# Reading a minibinder's interface with a bacterial nucleotidyltransferase domain

The starting design is a helical, 79-residue minibinder that rests its second and third helices against a bacterial nucleotidyltransferase domain-containing protein. All structures and binding effects here are computed, not measured, and may be mistaken.

Target sequence: MVDSNVREEIKKIVLQYAEQVNKEFKLKEIYLYGSYIKGNHTEDSDIDVAVVAENFTGDLVEDTFRLMKLRRKIDYRIEPHPFLVDDFHENNPEAKEVIKSGLKVV

Starting design: MELYKLVMSEEDYNRMFEKKYKEAFEKYFEEFLRLLKDEEIEDEEDIKYQFKFMKKVVRIVAERQMLEIVKKRLKKLLQ

A model of the two together, with the target as the first chain:
Amino acid sequence: MVDSNVREEIKKIVLQYAEQVNKEFKLKEIYLYGSYIKGNHTEDSDIDVAVVAENFTGDLVEDTFRLMKLRRKIDYRIEPHPFLVDDFHENNPEAKEVIKSGLKVV
Amino acid sequence: MELYKLVMSEEDYNRMFEKKYKEAFEKYFEEFLRLLKDEEIEDEEDIKYQFKFMKKVVRIVAERQMLEIVKKRLKKLLQ
């Protein structure tokens, strides 16, 4: 009940974020994952978001900071994790959790 | 799986990881300061929150760099 309402609120926030991301990147997919999907977000207030797009540079620092700037007027709790489309597969350890248990929002 | 153990000791791995972490931290910290300025984040609790996230990303960068070193050493062993 309370958890269900929180999840729907978070999905709305992520959709707003996706709209901003899509203005600057060729967005393919966005996933919500981590504690809000697992249902154990008692000590973790972060909104883990995997962002899959075609035109990231491939530099984790640069791409992450570009994504962090886009959350500015939406919700600072968003923790964006960029993936190039070619890197978003089960053989990539960083993507594996997202693919297995994440919620595809876009 | 602890793939690095095929090509180095745990002590060597940890020492190299700490070096990679420190190098990434120094680079990412400059960009972190720019993020705080660009987003006008001045509240102490917000700054702590963003710093926590920055450290998570720095750790990932260091882990990626260590994986590349391990892969390169494995390639040499298999030649």
């Amino acid at each position: 009940m309370v958890d269900s309402n929180v999840r729907e609120e978070i999905k709305k926030i992520v959709l707003q974020y996706a709209e901003q991301v899509n203005k600057e990147f060729k967005l393919k997919e966005i996933y919500l994952y981590g504690s809000y999907i697992k249902g154990n977000h008692t000590e973790d207030s972060d909104i883990d978001v995997a962002v899959v797009a075609e035109n990231f540079t491939g530099d984790l620092v640069e791409d992450t900071f570009r994504l962090m700037k886009l959350r500015r007027k939406i919700d600072y709790r968003i923790e964006p994790h960029p993936f190039l489309v070619d890197d978003f597969h089960e053989n990539n350890p960083e993507a594996k959790e997202v693919i297995k248990s994440g919620l595809k929002v876009v | 799986m602890e793939l690095y153990k095929l090509v180095m000791s745990e002590e060597d791995y940890n020492r190299m990881f700490e070096k990679k972490y420190k190098e990434a931290f120094e680079k990412y910290f400059e960009e972190f300061l720019r993020l705080l300025k660009d987003e006008e984040i001045e509240d102490e609790e917000d700054i702590k929150y963003q710093f926590k996230f920055m450290k998570k990303v720095v750790r990932i960068v260091a882990e990626r760099q260590m994986l590349e070193i391990v892969k390169k050493r494995l390639k040499k062993l298999l030649q």

The binder's helix 2 lies along the target's V61, F65, K69 and R72. Helix 3 covers the target's L60, T64 and M68 and pairs positive side chains with its D46, E79 and E94. Each mutant is built on the running best, initially this design, and compared with it.

## L35D

It seems from the prediction that the L35D mutant binds less strongly than the running best. Leucine on helix 2 leans against the target's K69, while the mutant has no reliable placement. Aspartate could in principle pair with lysine, so the loss suggests that nonpolar contact matters more here.

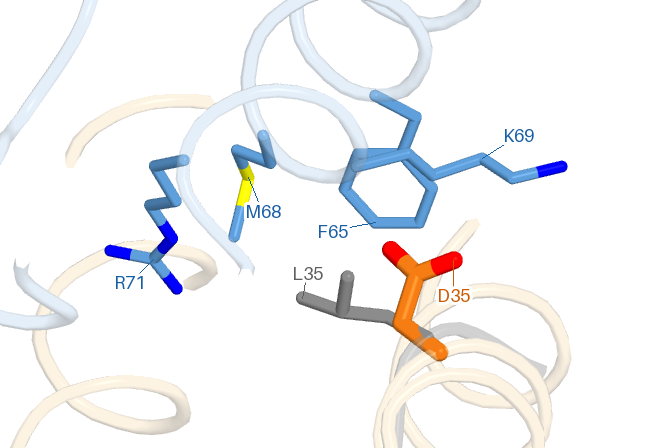
L35D overlaid on the earlier pose, with the old side chain gray, the new one orange and target residues, including F65 and K69, blue. These views use one predicted model apiece and draw its polar contacts as dashes; the discussion ignores those that don't recur across predictions.

## E39R

E39R on the target: probable impairment. The helix 2 glutamate lies against the target's K69 and R72. Arginine brings another positive charge to that patch, and repulsion may be why no dependable bound arrangement emerges.

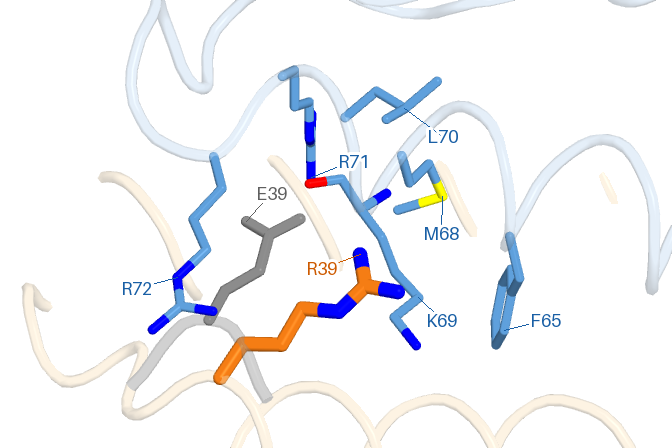
E39R overlaid on the earlier pose, near target K69 and R72.

## K56H

Following K56H, this binder is predicted to bind more weakly. Lysine on helix 3 forms salt bridges with the target's D46 and E79. Histidine, shorter and mostly neutral, probably cannot replace them, and the mutant's position is uncertain.

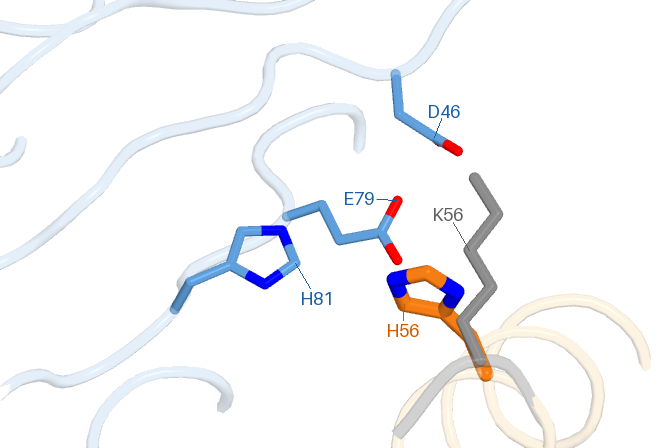
K56H beside target D46, E79 and H81.

## R64L

Against the running best, R64L likely loses on predicted binding. The helix 3 arginine touches the target's L60 and pairs with its E94. Leucine might suit L60 but offers E94 no charge, which could explain why the mutant fails to dock convincingly.

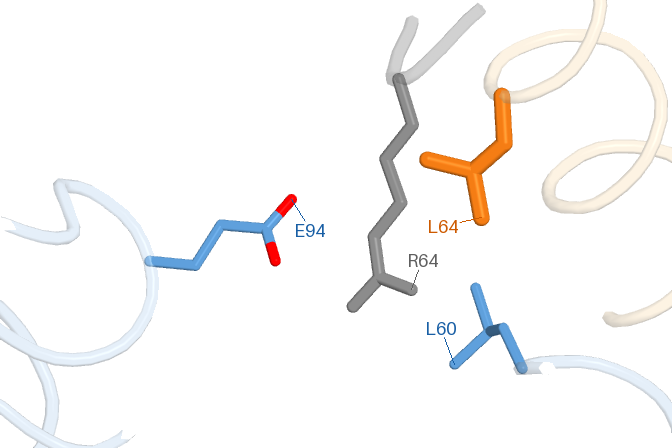
R64L beside target L60 and E94.

## Y49R

Carrying Y49R, the design is expected to be a far stronger binder, and it becomes the running best. Tyrosine on helix 3 hydrogen-bonds to the target's D46 and R77 backbone and rests on its Y76 and R77. Arginine still touches R77, but forms a salt bridge with target D46 and a hydrogen bond to the D44 backbone. A positive charge appears to suit this acidic loop. Elsewhere, binder L35 gains contact with target F65, and binder E39 and I41 with target Y76.

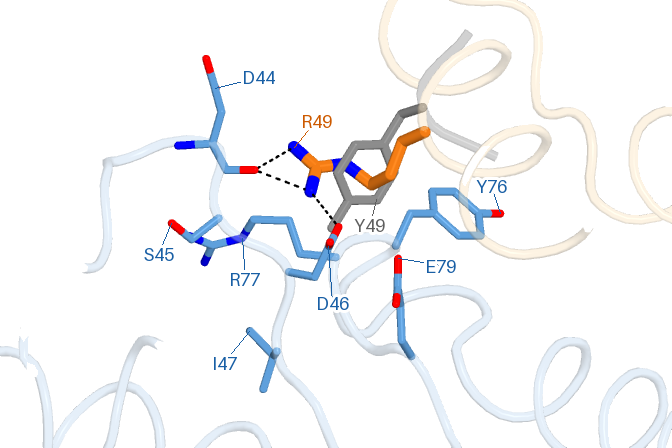
Y49R beside target D44, D46, Y76 and R77.

## F32V, D38M and E39F

It seems that the F32V, D38M and E39F mutant binds far less strongly, as modelled. On helix 2, V32 loses phenylalanine's contact with target F65, M38 gives up a faint touch on target R72, and F39 keeps target K69 but lacks the backbone hydrogen bond to Y76. Binder L35, Q50 and V57 also lose contacts. No single replacement can be blamed.

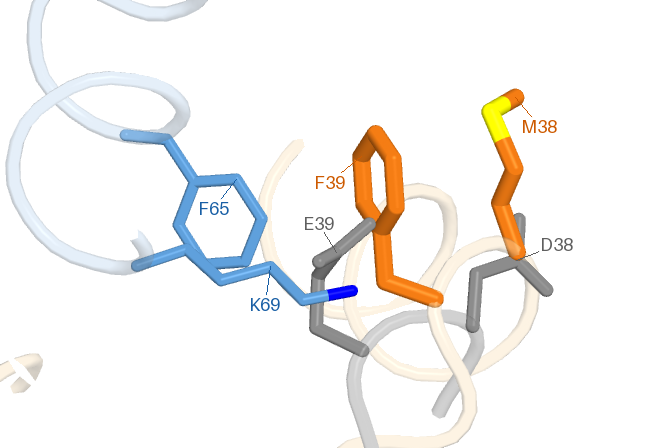
E39F and D38M near target F65 and K69, with the old binder overlaid on the new pose.

## R49A, K52E and R64V

R49A, K52E and R64V on the target: probable severe impairment. Binder R49 and K52 pair with target D46, and binder R64 with target E94. The mutant has no trustworthy placement, plausibly because helix 3 sheds positive charges and gains a negative one facing an acidic surface.

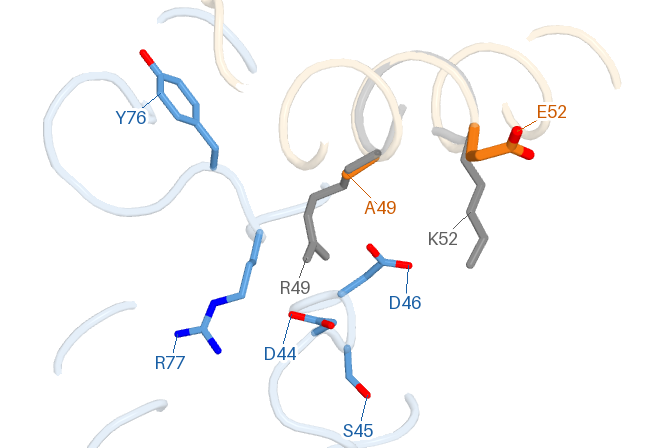
R49A and K52E overlaid on the earlier pose, near target D44 and D46.

## D38E

Following D38E, this binder is predicted to bind about as strongly as before. Aspartate on helix 2 only grazes target R72, whereas glutamate forms a salt bridge with target K69 and a backbone hydrogen bond to R72. The added contacts do not explain the tie, and D38 stays.

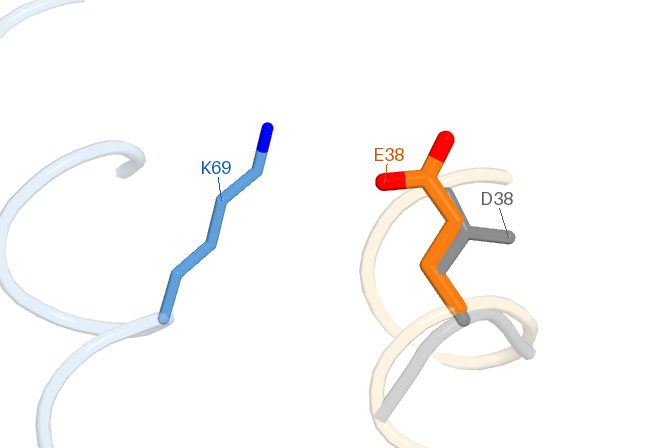
D38E beside target K69.

## R64E

Against the running best, R64E likely loses on computed binding. Arginine's contacts with target L60 and E94 disappear, and glutamate finds no lasting partner. Binder E63 also ends up near target E94, so repulsion may add to the cost.

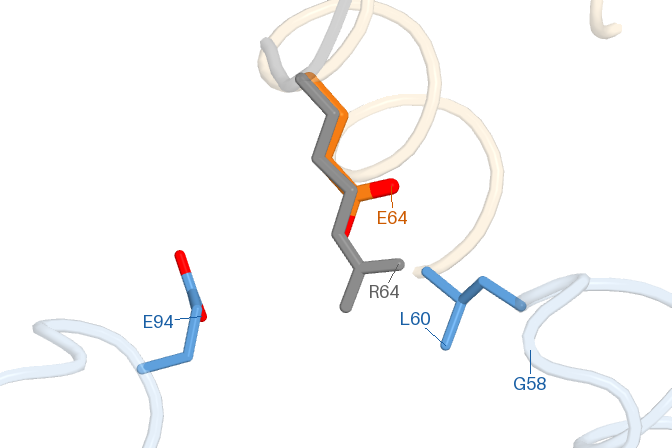
R64E beside target G58, L60 and E94.

## D46L

Carrying D46L, the design probably binds no differently, by this prediction. The binder's own D46, on helix 3, just brushes target Y76, and leucine settles against that ring. Binder E39 loses its hydrogen bond to Y76 and binder V61 leaves target L60, perhaps cancelling the gain. The replacement is set aside.

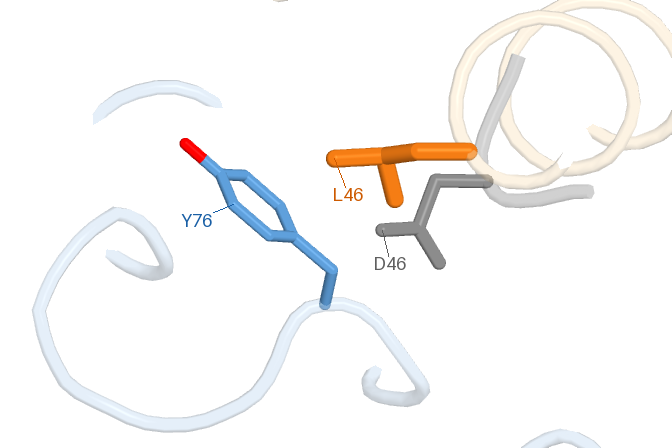
Binder D46L beside target Y76.

## F53N

It seems from the model that F53N binds far less strongly. Phenylalanine in the middle of helix 3 nestles among the target's T64, M68, E79 and P80. Small, polar asparagine probably cannot fill that largely nonpolar space, and no credible complex emerges.

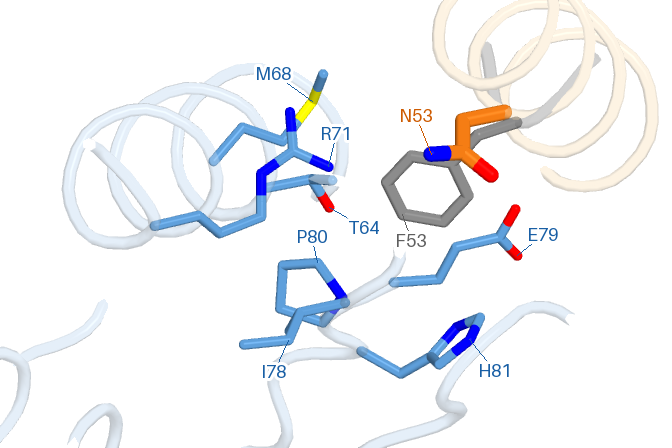
F53N overlaid on the earlier pose, among target T64, M68, E79 and P80.

## V57P

V57P on the target: probable heavy impairment. Proline touches target L60 and V61 just as valine does, but it lacks a backbone NH and may distort helix 3. In keeping with that, binder R49 loses target D46 and R77, binder I41 loses target Y76, and binder E31 approaches the like-charged target E62.

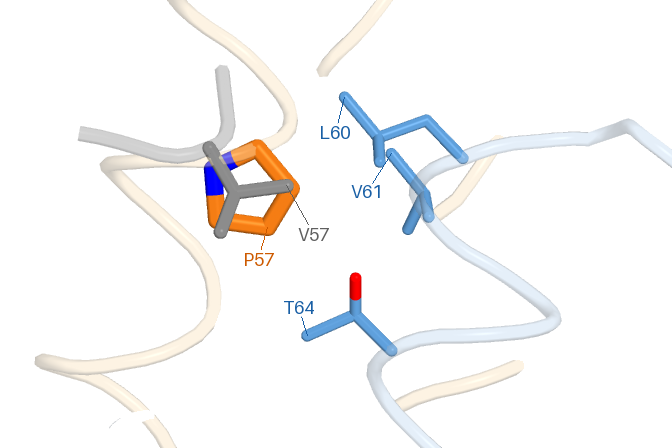
V57P beside target L60, V61 and T64.

## Q50T

Following Q50T, predicted binding is about as strong as before. Threonine on helix 3 keeps glutamine's hydrogen bond to target R71 but drops the one to the Y76 backbone, while packing elsewhere shows both gains and a loss. A polar group that reaches R71 may be enough. Q50 stays.

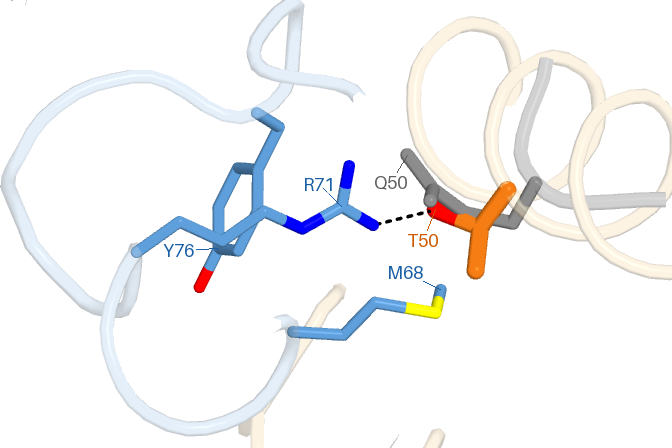
Q50T beside target M68, R71 and Y76.

## E39L

Against the running best, E39L likely wins on predicted binding by a wide margin, and it is carried forward. Leucine preserves glutamate's contact with target K69 and backbone hydrogen bond to Y76, and also presses against R72 and Y76. Lysine and arginine have long hydrocarbon stems, which, next to a tyrosine ring, may make this patch greasier than its charge suggests.

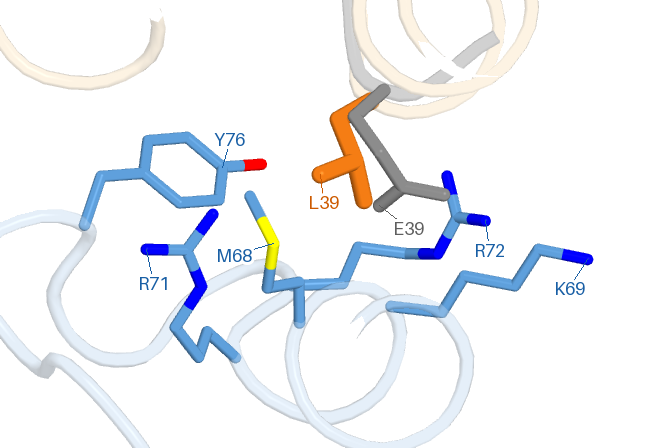
E39L beside target K69, R72 and Y76.

## D38W

Carrying D38W, the design is expected to bind much like the running best, so D38 remains. Tryptophan trades aspartate's salt bridge and backbone hydrogen bond with target R72 for packing against K69 and R72. Binder E40 picks up a salt bridge to R72, possibly compensating.

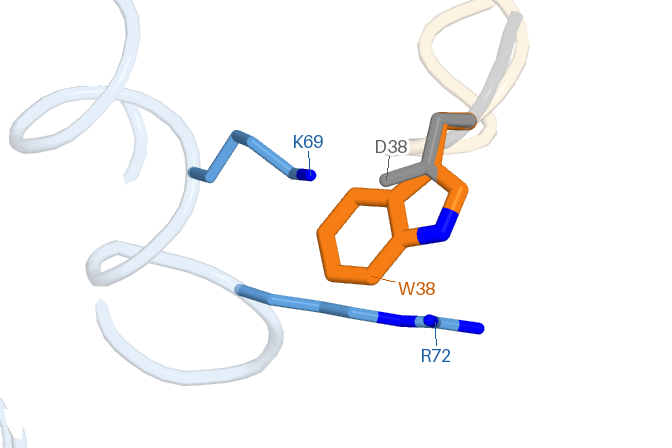
D38W beside target K69 and R72.

## D46L, M54F and V57K

It seems that the D46L, M54F and V57K mutant binds more strongly in the prediction, making it the running best. Along helix 3, L46 reaches target Y76 where aspartate has no stable contact, and F54 takes methionine's place against target F65. K57 keeps valine's contacts with target L60 and T64, loses target V61, and hydrogen-bonds to H81 and the P80 backbone. Binder Y28 gains target D59, while binder R49 and F53 lose some packing. The credit belongs to the set.

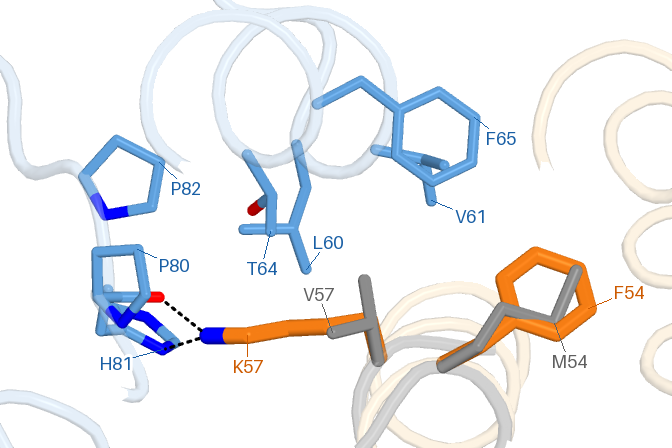
V57K and M54F near target L60, F65, P80 and H81.

## L39G, R49K and K57V

L39G, R49K and K57V on the target: probable impairment. Glycine reduces leucine's contacts with target K69, R72 and Y76 to a brush with R72. K49 scarcely reaches target D44 and lacks arginine's salt bridge to D46. V57 regains target V61 but forfeits the hydrogen bonds to P80 and H81. Any of these losses could contribute.

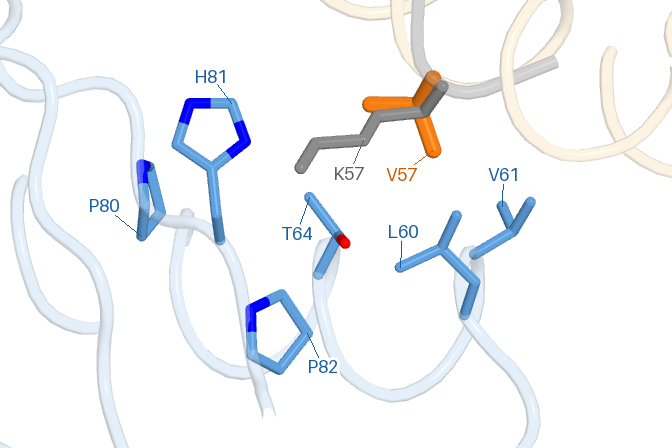
K57V beside target L60, V61, P80 and H81.

## D38E alongside L39

Following D38E in this newer background, the binder is predicted to bind about as strongly as before. Glutamate keeps aspartate's bonds to target R72 and adds packing and a salt bridge with K69. Surface salt bridges compete with water, which may be why this buys so little. D38 is retained.

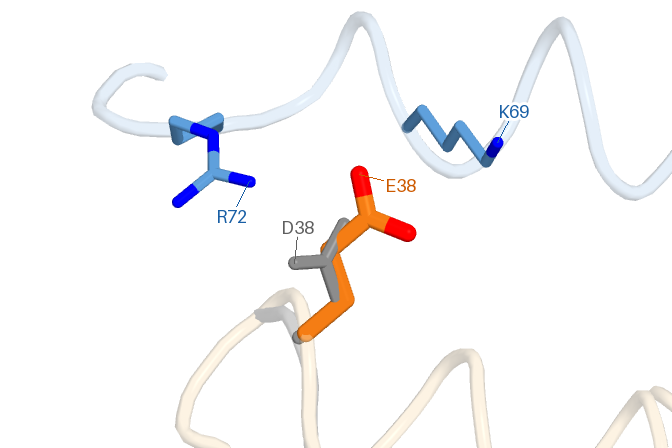
D38E beside target K69 and R72.

## What this target wants from a binder

The best design in the series carries E39L, D46L, Y49R, M54F and V57K. It is predicted to bind far better than the start, with a confidently modelled interface.

Final design: MELYKLVMSEEDYNRMFEKKYKEAFEKYFEEFLRLLKDLEIEDEELIKRQFKFFKKKVRIVAERQMLEIVKKRLKKLLQ

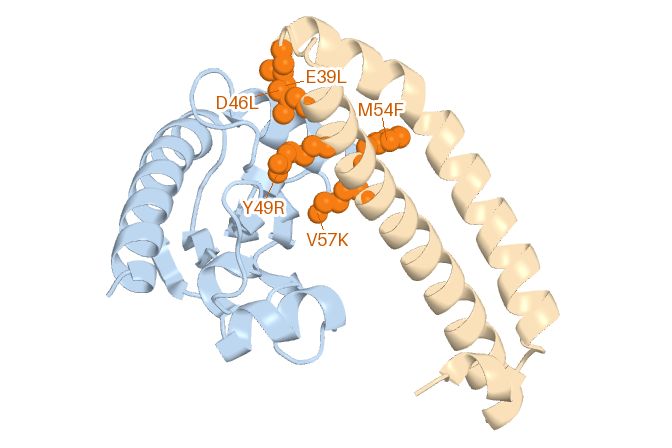
The final complex, with the target pale blue, the binder pale orange and side chains that differ from the start as orange spheres.

The predictions favor long, positive side chains on helix 3: R49 and K56 facing the target's D46 and E79 region, and R64 facing its E94. They also favor nonpolar packing, with binder F53 among target T64, M68 and P80, and leucines at binder positions 35 and 39 along the target's K69, R72 and Y76 surface. Binder L46, F54 and K57 are favored as a group, although L46 alone ties in an earlier background. Binder position 38 tolerates quite different side chains, and position 50 accepts a smaller hydrogen-bonding one.

The predictions argue against removing those positive charges, placing aspartate at 35 or asparagine at 53, putting arginine at 39, or interrupting helix 3 with proline at 57.